Side-chain requirements of a nanobody modelled against Group-specific protein

The target, Group-specific protein, had the sequence: MKPEFLKAVHDAIGNVEHIHIEESGADSLLIHHDDAQQLQQVAKTLENNNFRSALRTTGDASYIEVLNR

The starting design, a nanobody of 118 residues, had the sequence: QVQLVETGGGLVQAGGSLRLSCATSGFTFTDFNSGWYRQAPGKERELVASIFRDGDTNYADSVKGRFTISRDNAKNTISLEMNSLKPDDTAVYYCNILQQRGGFRNNWGQGTQVTVSS

Predicted starting complex, target first:
């Protein structure tokens, strides 16, 4: 994972309590939050900053995938 | 030094068409996400369309089927073809590039006004 990509995503999101960002392979990040409304707001923030991102749902859980490609 | 210049805005009647262009200087287009955003008075700026490095695209639901984003890497331009325009499309339209070089910085144009009359 390129350190500058992770830093840029963190900087764009800002300080959000209980947010979790994990690396998934060499060029993607997964973002988790228990509060669905907070997760949707984070997804909107990333979209407004022109990151390639998508809100994904697996069963009852949601997460954001952010791609560096 | 990066500069983005939008052109092609104007006044058009509902149902009409416009084509916006974003000229970039000081760059080649490799390694950037590109997008068009818009902001209407009293509203937050919103994504209209994106085109990514690999050519994949994404559109706001409100413009799907009516707007097309494209990129010409040889001419360093990003375009937005807008068809079947509605009064709700009235806004200032901005070009944006997320520049990977130098830490994933956004570069915004000055904007071009689009006004759709009923």
């Amino acid at each position: 994972m390129k350190p500058e990509f992770l830093k840029a995503v963190h900087d764009a999101i800002g300080n959000v309590e209980h947010i979790h960002i994990e690396e998934s392979g060499a060029d993607s990040l997964l973002i988790h939050h228990d509060d669905a409304q907070q997760l949707q707001q984070v997804a909107k923030t990333l979209e407004n900053n022109n990151f390639r991102s998508a809100l994904r749902t697996t069963g009852d859980a949601s997460y954001i995938e952010v791609l560096n490609r | 030094q990066v500069q983005l210049v939008e052109t092609g805005g104007g006044l058009v009647q509902a149902g009409g068409s416009l084509r916006l262009s974003c000229a970039t200087s000081g760059f080649t287009f490799t390694d950037f996400n590109s997008g068009w955003y818009r902001q209407a008075p009293g509203k937050e700026r919103e994504l209209v369309a994106s085109i990514f490095r690999d050519g994949d695209t994404n559109y706001a639901d409100s413009v799907k089927g009516r707007f097309t984003i494209s990129r010409d890497n040889a001419k360093n331009t990003i375009s937005l073809e807008m068809n079947s325009l509605k009064p709700d499309d009235t806004a200032v339209y901005y070009c944006n590039i997320l520049q990977q070089r130098g830490g994933f910085r956004n570069n915004w144009g000055q904007g071009t006004q689009v006004t759709v009359s009923s």

The site comprised helical target residues near Phe5 and Asn49 and loop residues including Asn50, Arg52 and Asn68. Initially, the binder's Asn33, Tyr37 and Asn96 hydrogen-bonded to target Asn50, its CDR2 met target Arg52 and Arg69, and its CDR3 residue Phe104 lay against the N-terminal helix. Numbering is sequential along each chain and follows no antibody scheme.

All structures and effects of mutations were computed by structure prediction, and none was measured. Each variant was made from, and compared with, the best design up to that point, termed the parent sequence.

Incorporating Asp56Tyr in CDR2 and Gln100Asp in CDR3 was predicted to reduce affinity greatly. Binder Asp56 had formed a salt bridge with target Arg52, against which the neutral tyrosine could only pack. Asp100 gained a salt bridge to target Lys2, which the glutamine had merely grazed. The new charge pair may have been a poor substitute for the old, although the two effects were not separated.

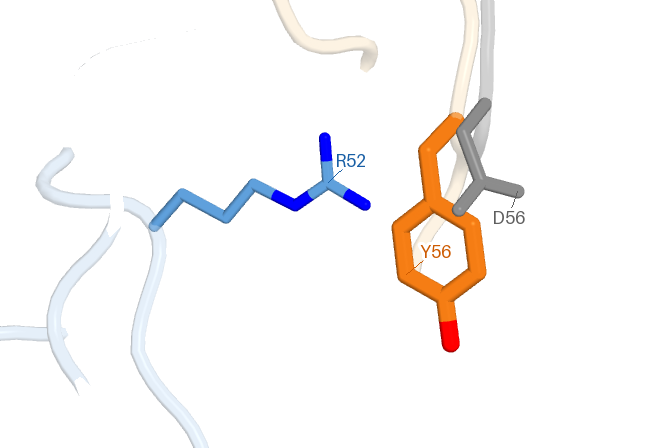
Asp56Tyr beside target Arg52, with the old side chain in gray, the new one in orange and the target in blue. The close-ups each come from a single predicted structure, whose polar contacts are dashed; the text follows the consensus of the predictions, so the two can differ.

For the variant with Phe52Tyr in CDR2 and Gln100Tyr, binding was expected to be stronger than that of the parent sequence. Binder residue 52 continued to pack against target Arg52. Tyr100, however, covered target Glu4, Phe5 and Ala8 and hydrogen-bonded to Asn68, suggesting that a ring with a polar tip suited this partly apolar patch. Bonding to target Asn50 also shifted, with binder Ser34 and Ser50 joining in as the backbone bonds from Asn33 and Asn96 disappeared. Neither mutation could be credited alone, and both were carried forward.

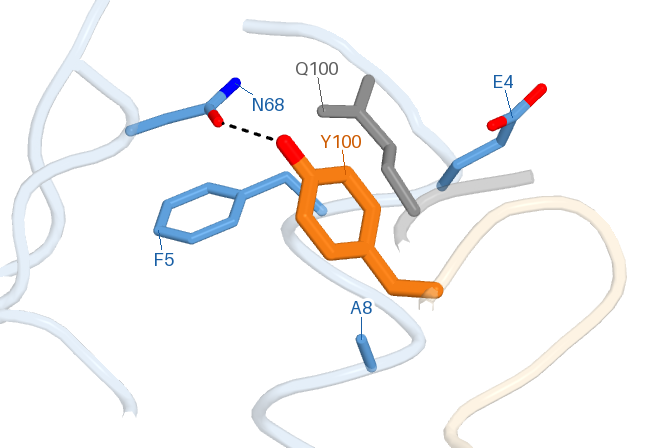
Gln100Tyr with target Glu4, Phe5, Ala8 and Asn68, the old binder overlaid on the new pose.

Asp54Glu in CDR2 was flagged by the prediction as a possible gain in affinity. The longer acid kept its packing against target Arg69 but gave up the salt bridge to Arg52, while binder Asn106 gained a hydrogen bond to the backbone of target Asn49. A small adjustment of the whole pose may have been responsible, since the local contacts did not explain the gain. Glu54 entered the parent sequence.

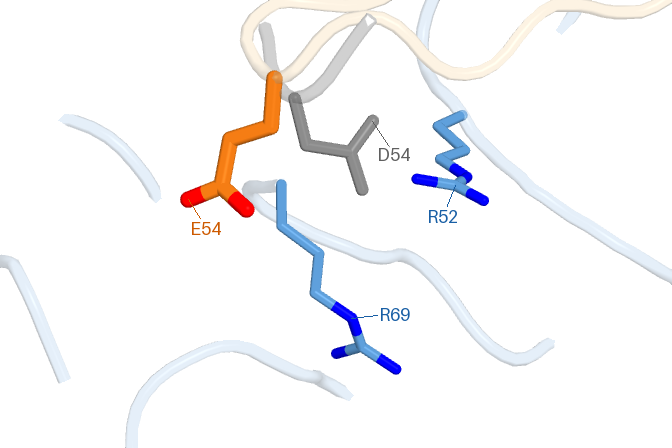
Asp54Glu with target Arg52 and Arg69.

The computed change in binding for Ser50His with Tyr52Lys, both in CDR2, was a large decrease. Binder Ser50 had hydrogen-bonded to target Asn50, and Tyr52 had rested against target Arg52. The variant could not be placed reliably, so its contacts were unknown. Histidine may have crowded the serine's niche, and lysine would have brought a positive charge close to the arginine.

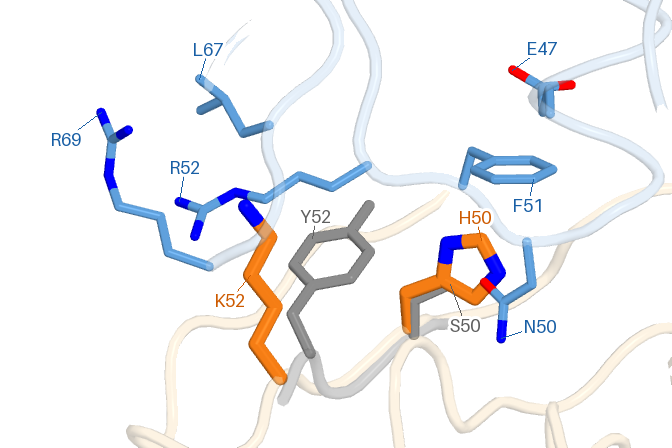
Tyr52Lys and Ser50His overlaid on the parent pose, near target Glu47, Asn50, Arg52 and Arg69.

Introducing Phe29Ser in CDR1 and Asn96Gln in CDR3 was predicted to boost affinity. Binder residue 29 made no persistent target contact in either form. Gln96 kept the asparagine's hydrogen bond to target Asn50, packed against that residue and reached the backbone of Asn49, to which binder Asn106 ceased to bond. The extra methylene plausibly let one amide serve both target residues, though an indirect effect of Ser29 could not be excluded. Both mutations were retained.

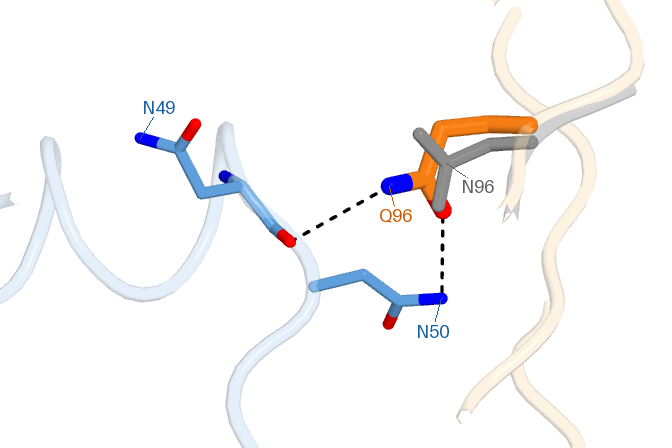
Asn96Gln with target Asn49 and Asn50.

With Ser34Tyr in CDR1 and Arg53Gln in CDR2, the expected binding was far weaker than that of the parent sequence. Binder Ser34 had bonded through its backbone to target Asn50. Arg53, despite lying near the like charge of target Lys2, had packed on Arg69 and hydrogen-bonded to the backbone of Asn68. No dependable complex emerged, perhaps because tyrosine was too bulky or glutamine too short.

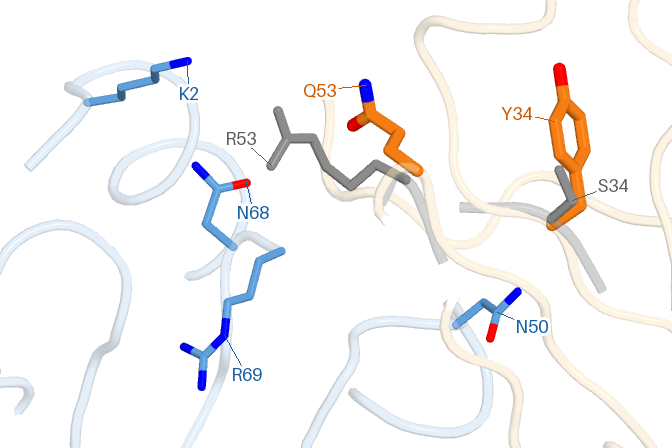
Arg53Gln and Ser34Tyr overlaid on the parent pose, with target Lys2, Asn50, Asn68 and Arg69.

Tyr52Asp with Phe104Tyr was flagged for a possible large loss of modelled affinity, and its pose was uncertain. Binder Phe104 had by then settled among target Ala8, Asp11, Ala12, Asn49 and Phe51, a partly hydrophobic site where an added hydroxyl might have been costly to bury. Loss of the ring that lay against target Arg52 was an equally plausible cause.

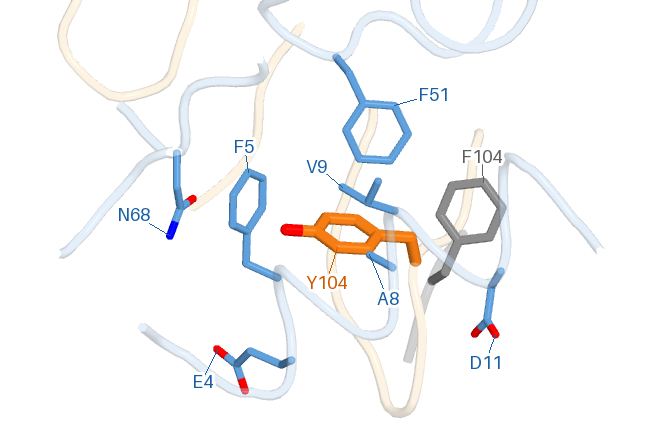
Phe104Tyr overlaid on the parent pose, near target Phe5, Ala8, Asp11 and Phe51.

For Tyr52Glu alone, the predicted change in binding was a steep decrease. An acid might seem a natural partner for target Arg52, yet replacing the tyrosine that packed there left no credible pose. This isolated mutation suggested that the position needed a flat aromatic surface, of the kind that pairs well with arginine, more than an opposite charge.

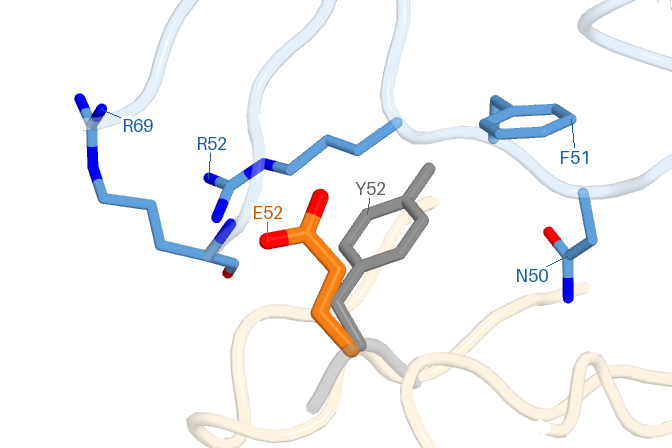
Tyr52Glu overlaid on the parent pose, with target Asn50, Phe51, Arg52 and Arg69.

Incorporating Tyr52Phe and Tyr100Asn was predicted to lower affinity sharply. Binder Phe52 still packed against target Arg52, but Asn100 only brushed target Glu4 and Asn68, losing the tyrosine's hydrogen bond and its coverage of the helix. Binder Phe104 moved its contacts from target Asp11 and Ala12 to Glu4 and Phe5. This suggested that Tyr100 had allowed the two CDR3 rings to cover more of the helix, although the missing hydroxyl at 52 may also have mattered.

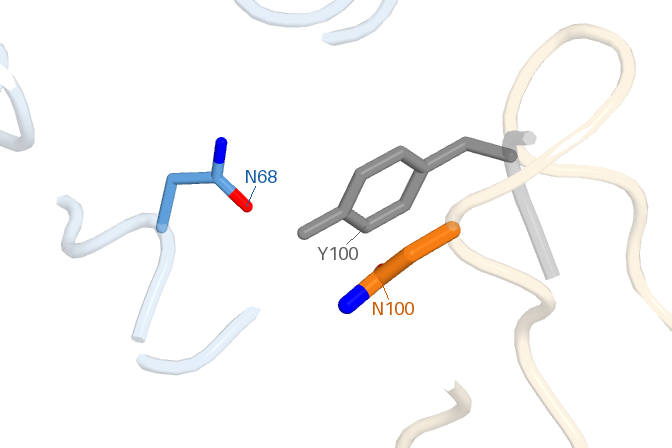
Tyr100Asn with target Asn68, the old binder overlaid on the new pose.

The variant carrying Tyr52Gln and Phe104Asn was expected to bind much more weakly than the parent sequence. Amides replaced both the ring against target Arg52 and the ring among target Ala8, Ala12 and Phe51, and no reliable arrangement was found. Neither polar group was likely to supply the broad packing surface it displaced.

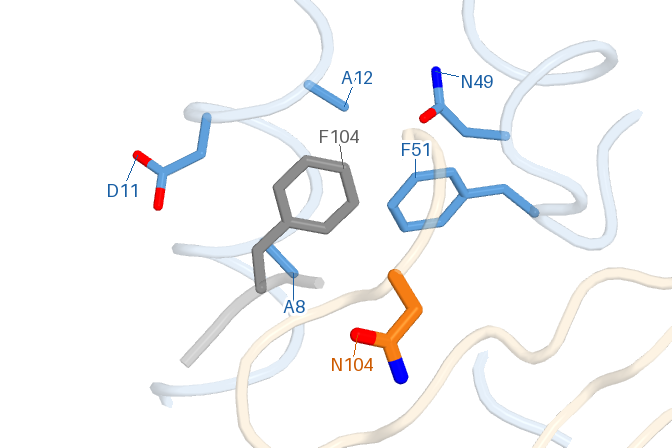
Phe104Asn overlaid on the parent pose, with target Ala8, Asp11, Ala12, Asn49 and Phe51.

The prediction flagged Glu54Ile with Asp56Asn as a possible major loss of affinity. Binder Glu54 had packed on target Arg69, and Asp56 had been salt-bridged to Arg52. The variant's position on the target was unresolved, but removing both acids presumably left CDR2 poorly matched to these arginines, even though asparagine preserved the shape of aspartate.

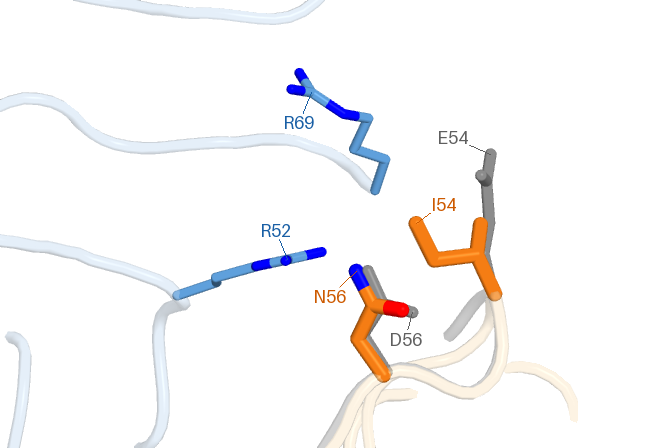
Glu54Ile and Asp56Asn overlaid on the parent pose, with target Arg52 and Arg69.

The modelled change in binding for Gln96Asn with Tyr100Ser was a decrease. Binder Asn96 kept its contacts with target Asn50 but no longer bonded to the backbone of Asn49, and Ser100 made only marginal contact with target Glu4. As with Asn100, binder Phe104 left target Asp11 and Ala12 and picked up Glu4. Both shorter side chains thus gave up contacts, and their shares of the loss were unknown.

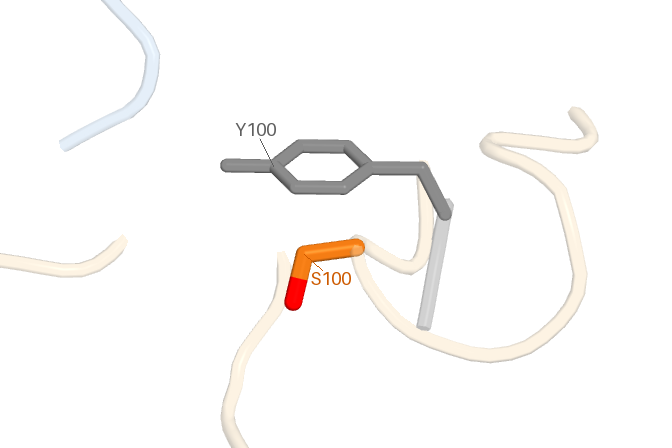
Tyr100Ser, with the old binder overlaid on the new pose and no target residue near enough to be drawn.

Combining Asn33Arg in CDR1 with Gln96Asn was predicted to reduce affinity severely. The binder adopted a different pose, in which Arg33 packed on target His32 and formed a salt bridge with Asp34. The bond from residue 33 to the backbone of target Asn50 was gone, and Asn96 had no lasting target contact. Because Asn96 had been compatible with the original site, the long, charged arginine was the likelier cause of the move.

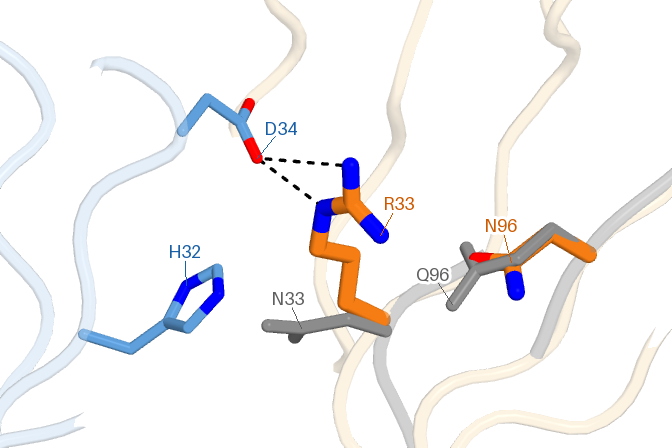
Asn33Arg and Gln96Asn, with target His32 and Asp34 and the old binder overlaid on the new pose.

For the Asp56Gln and Gln96Thr variant, predicted binding fell far below that of the parent sequence, and no trustworthy pose was obtained. Glutamine at binder position 56 could not reproduce the salt bridge to target Arg52. The short, branched threonine was also unlikely to span target Asn49 and Asn50 as Gln96 had done.

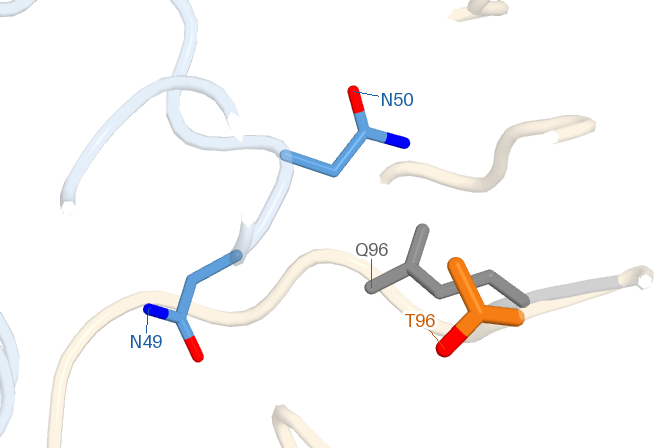
Gln96Thr overlaid on the parent pose, with target Asn49 and Asn50.

Asp56Trp with Arg101Pro in CDR3 was flagged for a possible steep fall in computed affinity. The mutations removed the binder's salt bridges to target Arg52 and Glu4, respectively, and proline may also have distorted the loop bearing Tyr100. Without a dependable model of the complex, these explanations could not be distinguished.

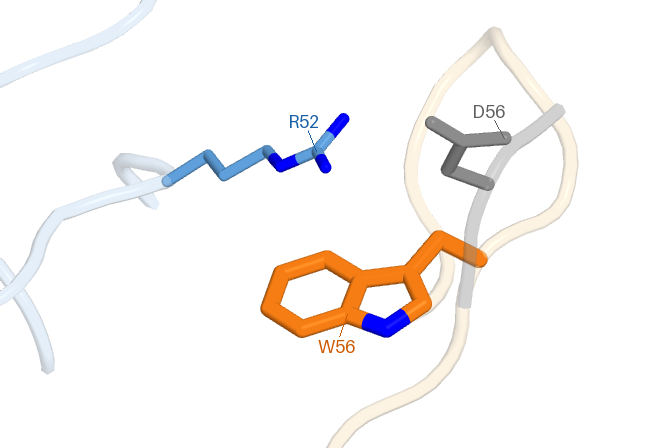
Asp56Trp with target Arg52.

The expected change in binding for Ser50Arg with Tyr52Leu was a large decrease, with the pose left in doubt. Arginine was probably too large for the place where binder Ser50 had bonded to target Asn50. Leucine was hydrophobic, but lacked the flat face that tyrosine had presented to target Arg52.

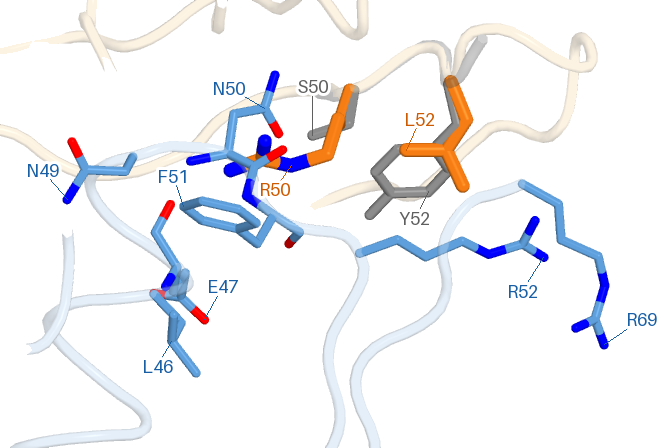
Tyr52Leu and Ser50Arg overlaid on the parent pose, near target Glu47, Asn50, Phe51 and Arg52.

Incorporating Tyr52Arg and Asn106Thr in CDR3 was predicted to weaken binding greatly, and the binder could not be positioned with confidence. The former mutation would have set a binder arginine against target Arg52, probably causing repulsion. The latter removed an amide that had packed on and hydrogen-bonded to target Asn49.

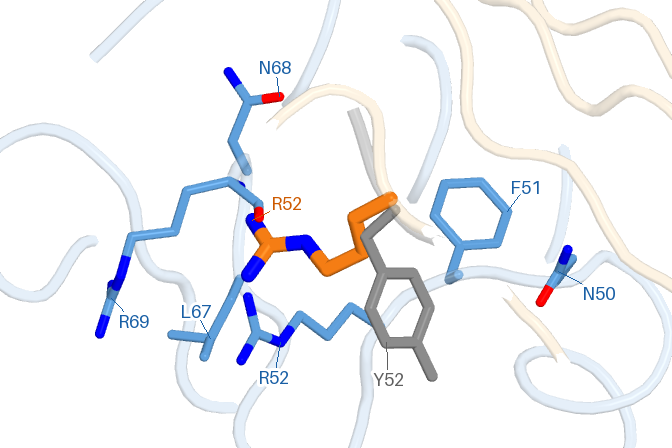
Tyr52Arg overlaid on the parent pose, near target Asn50, Phe51, Arg52 and Arg69.

The best design overall carried Phe29Ser, Phe52Tyr, Asp54Glu, Asn96Gln and Gln100Tyr. Its interface was modelled with confidence, and its predicted binding was far stronger than that of the starting design.

Its sequence was: QVQLVETGGGLVQAGGSLRLSCATSGFTSTDFNSGWYRQAPGKERELVASIYREGDTNYADSVKGRFTISRDNAKNTISLEMNSLKPDDTAVYYCQILQYRGGFRNNWGQGTQVTVSS

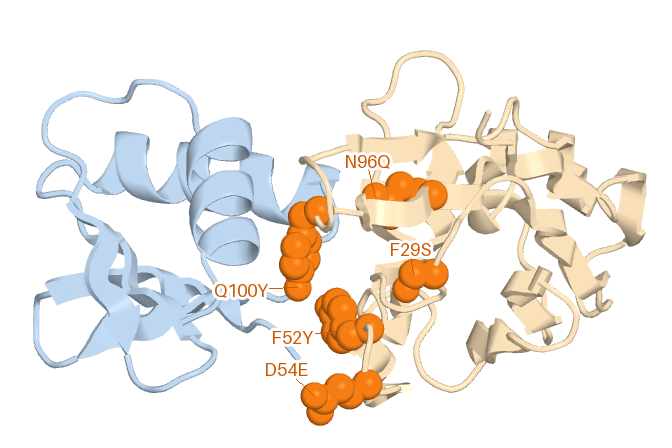
The whole final complex, with the target in pale blue, the binder in pale orange and side chains that differ from the start as orange spheres.

Taken together, the predictions favored a binder that enclosed target Asn49 and Asn50 in hydrogen bonds, using Asn33, Ser34, Ser50, Gln96 and Asn106, supported by the unvaried Tyr37, Leu47 and Leu98. Facing target Arg52 and Arg69, they favored an aromatic ring at binder position 52, glutamate at 54 and aspartate at 56, with Arg53 reaching the backbone of target Asn68. Along the target's N-terminal helix, they favored the rings of binder Tyr100 and Phe104, with Arg101 paired to target Glu4.

The binder changes to avoid, according to these predictions, were non-aromatic residues at 52, loss of the acid at 56, small polar residues at 100, polar groups at 104, and bulkier side chains at 33, 34 or 50. Only the preferences for glutamate over aspartate at 54 and tyrosine over glutamate at 52 rested on single mutations, so the others remained more tentative.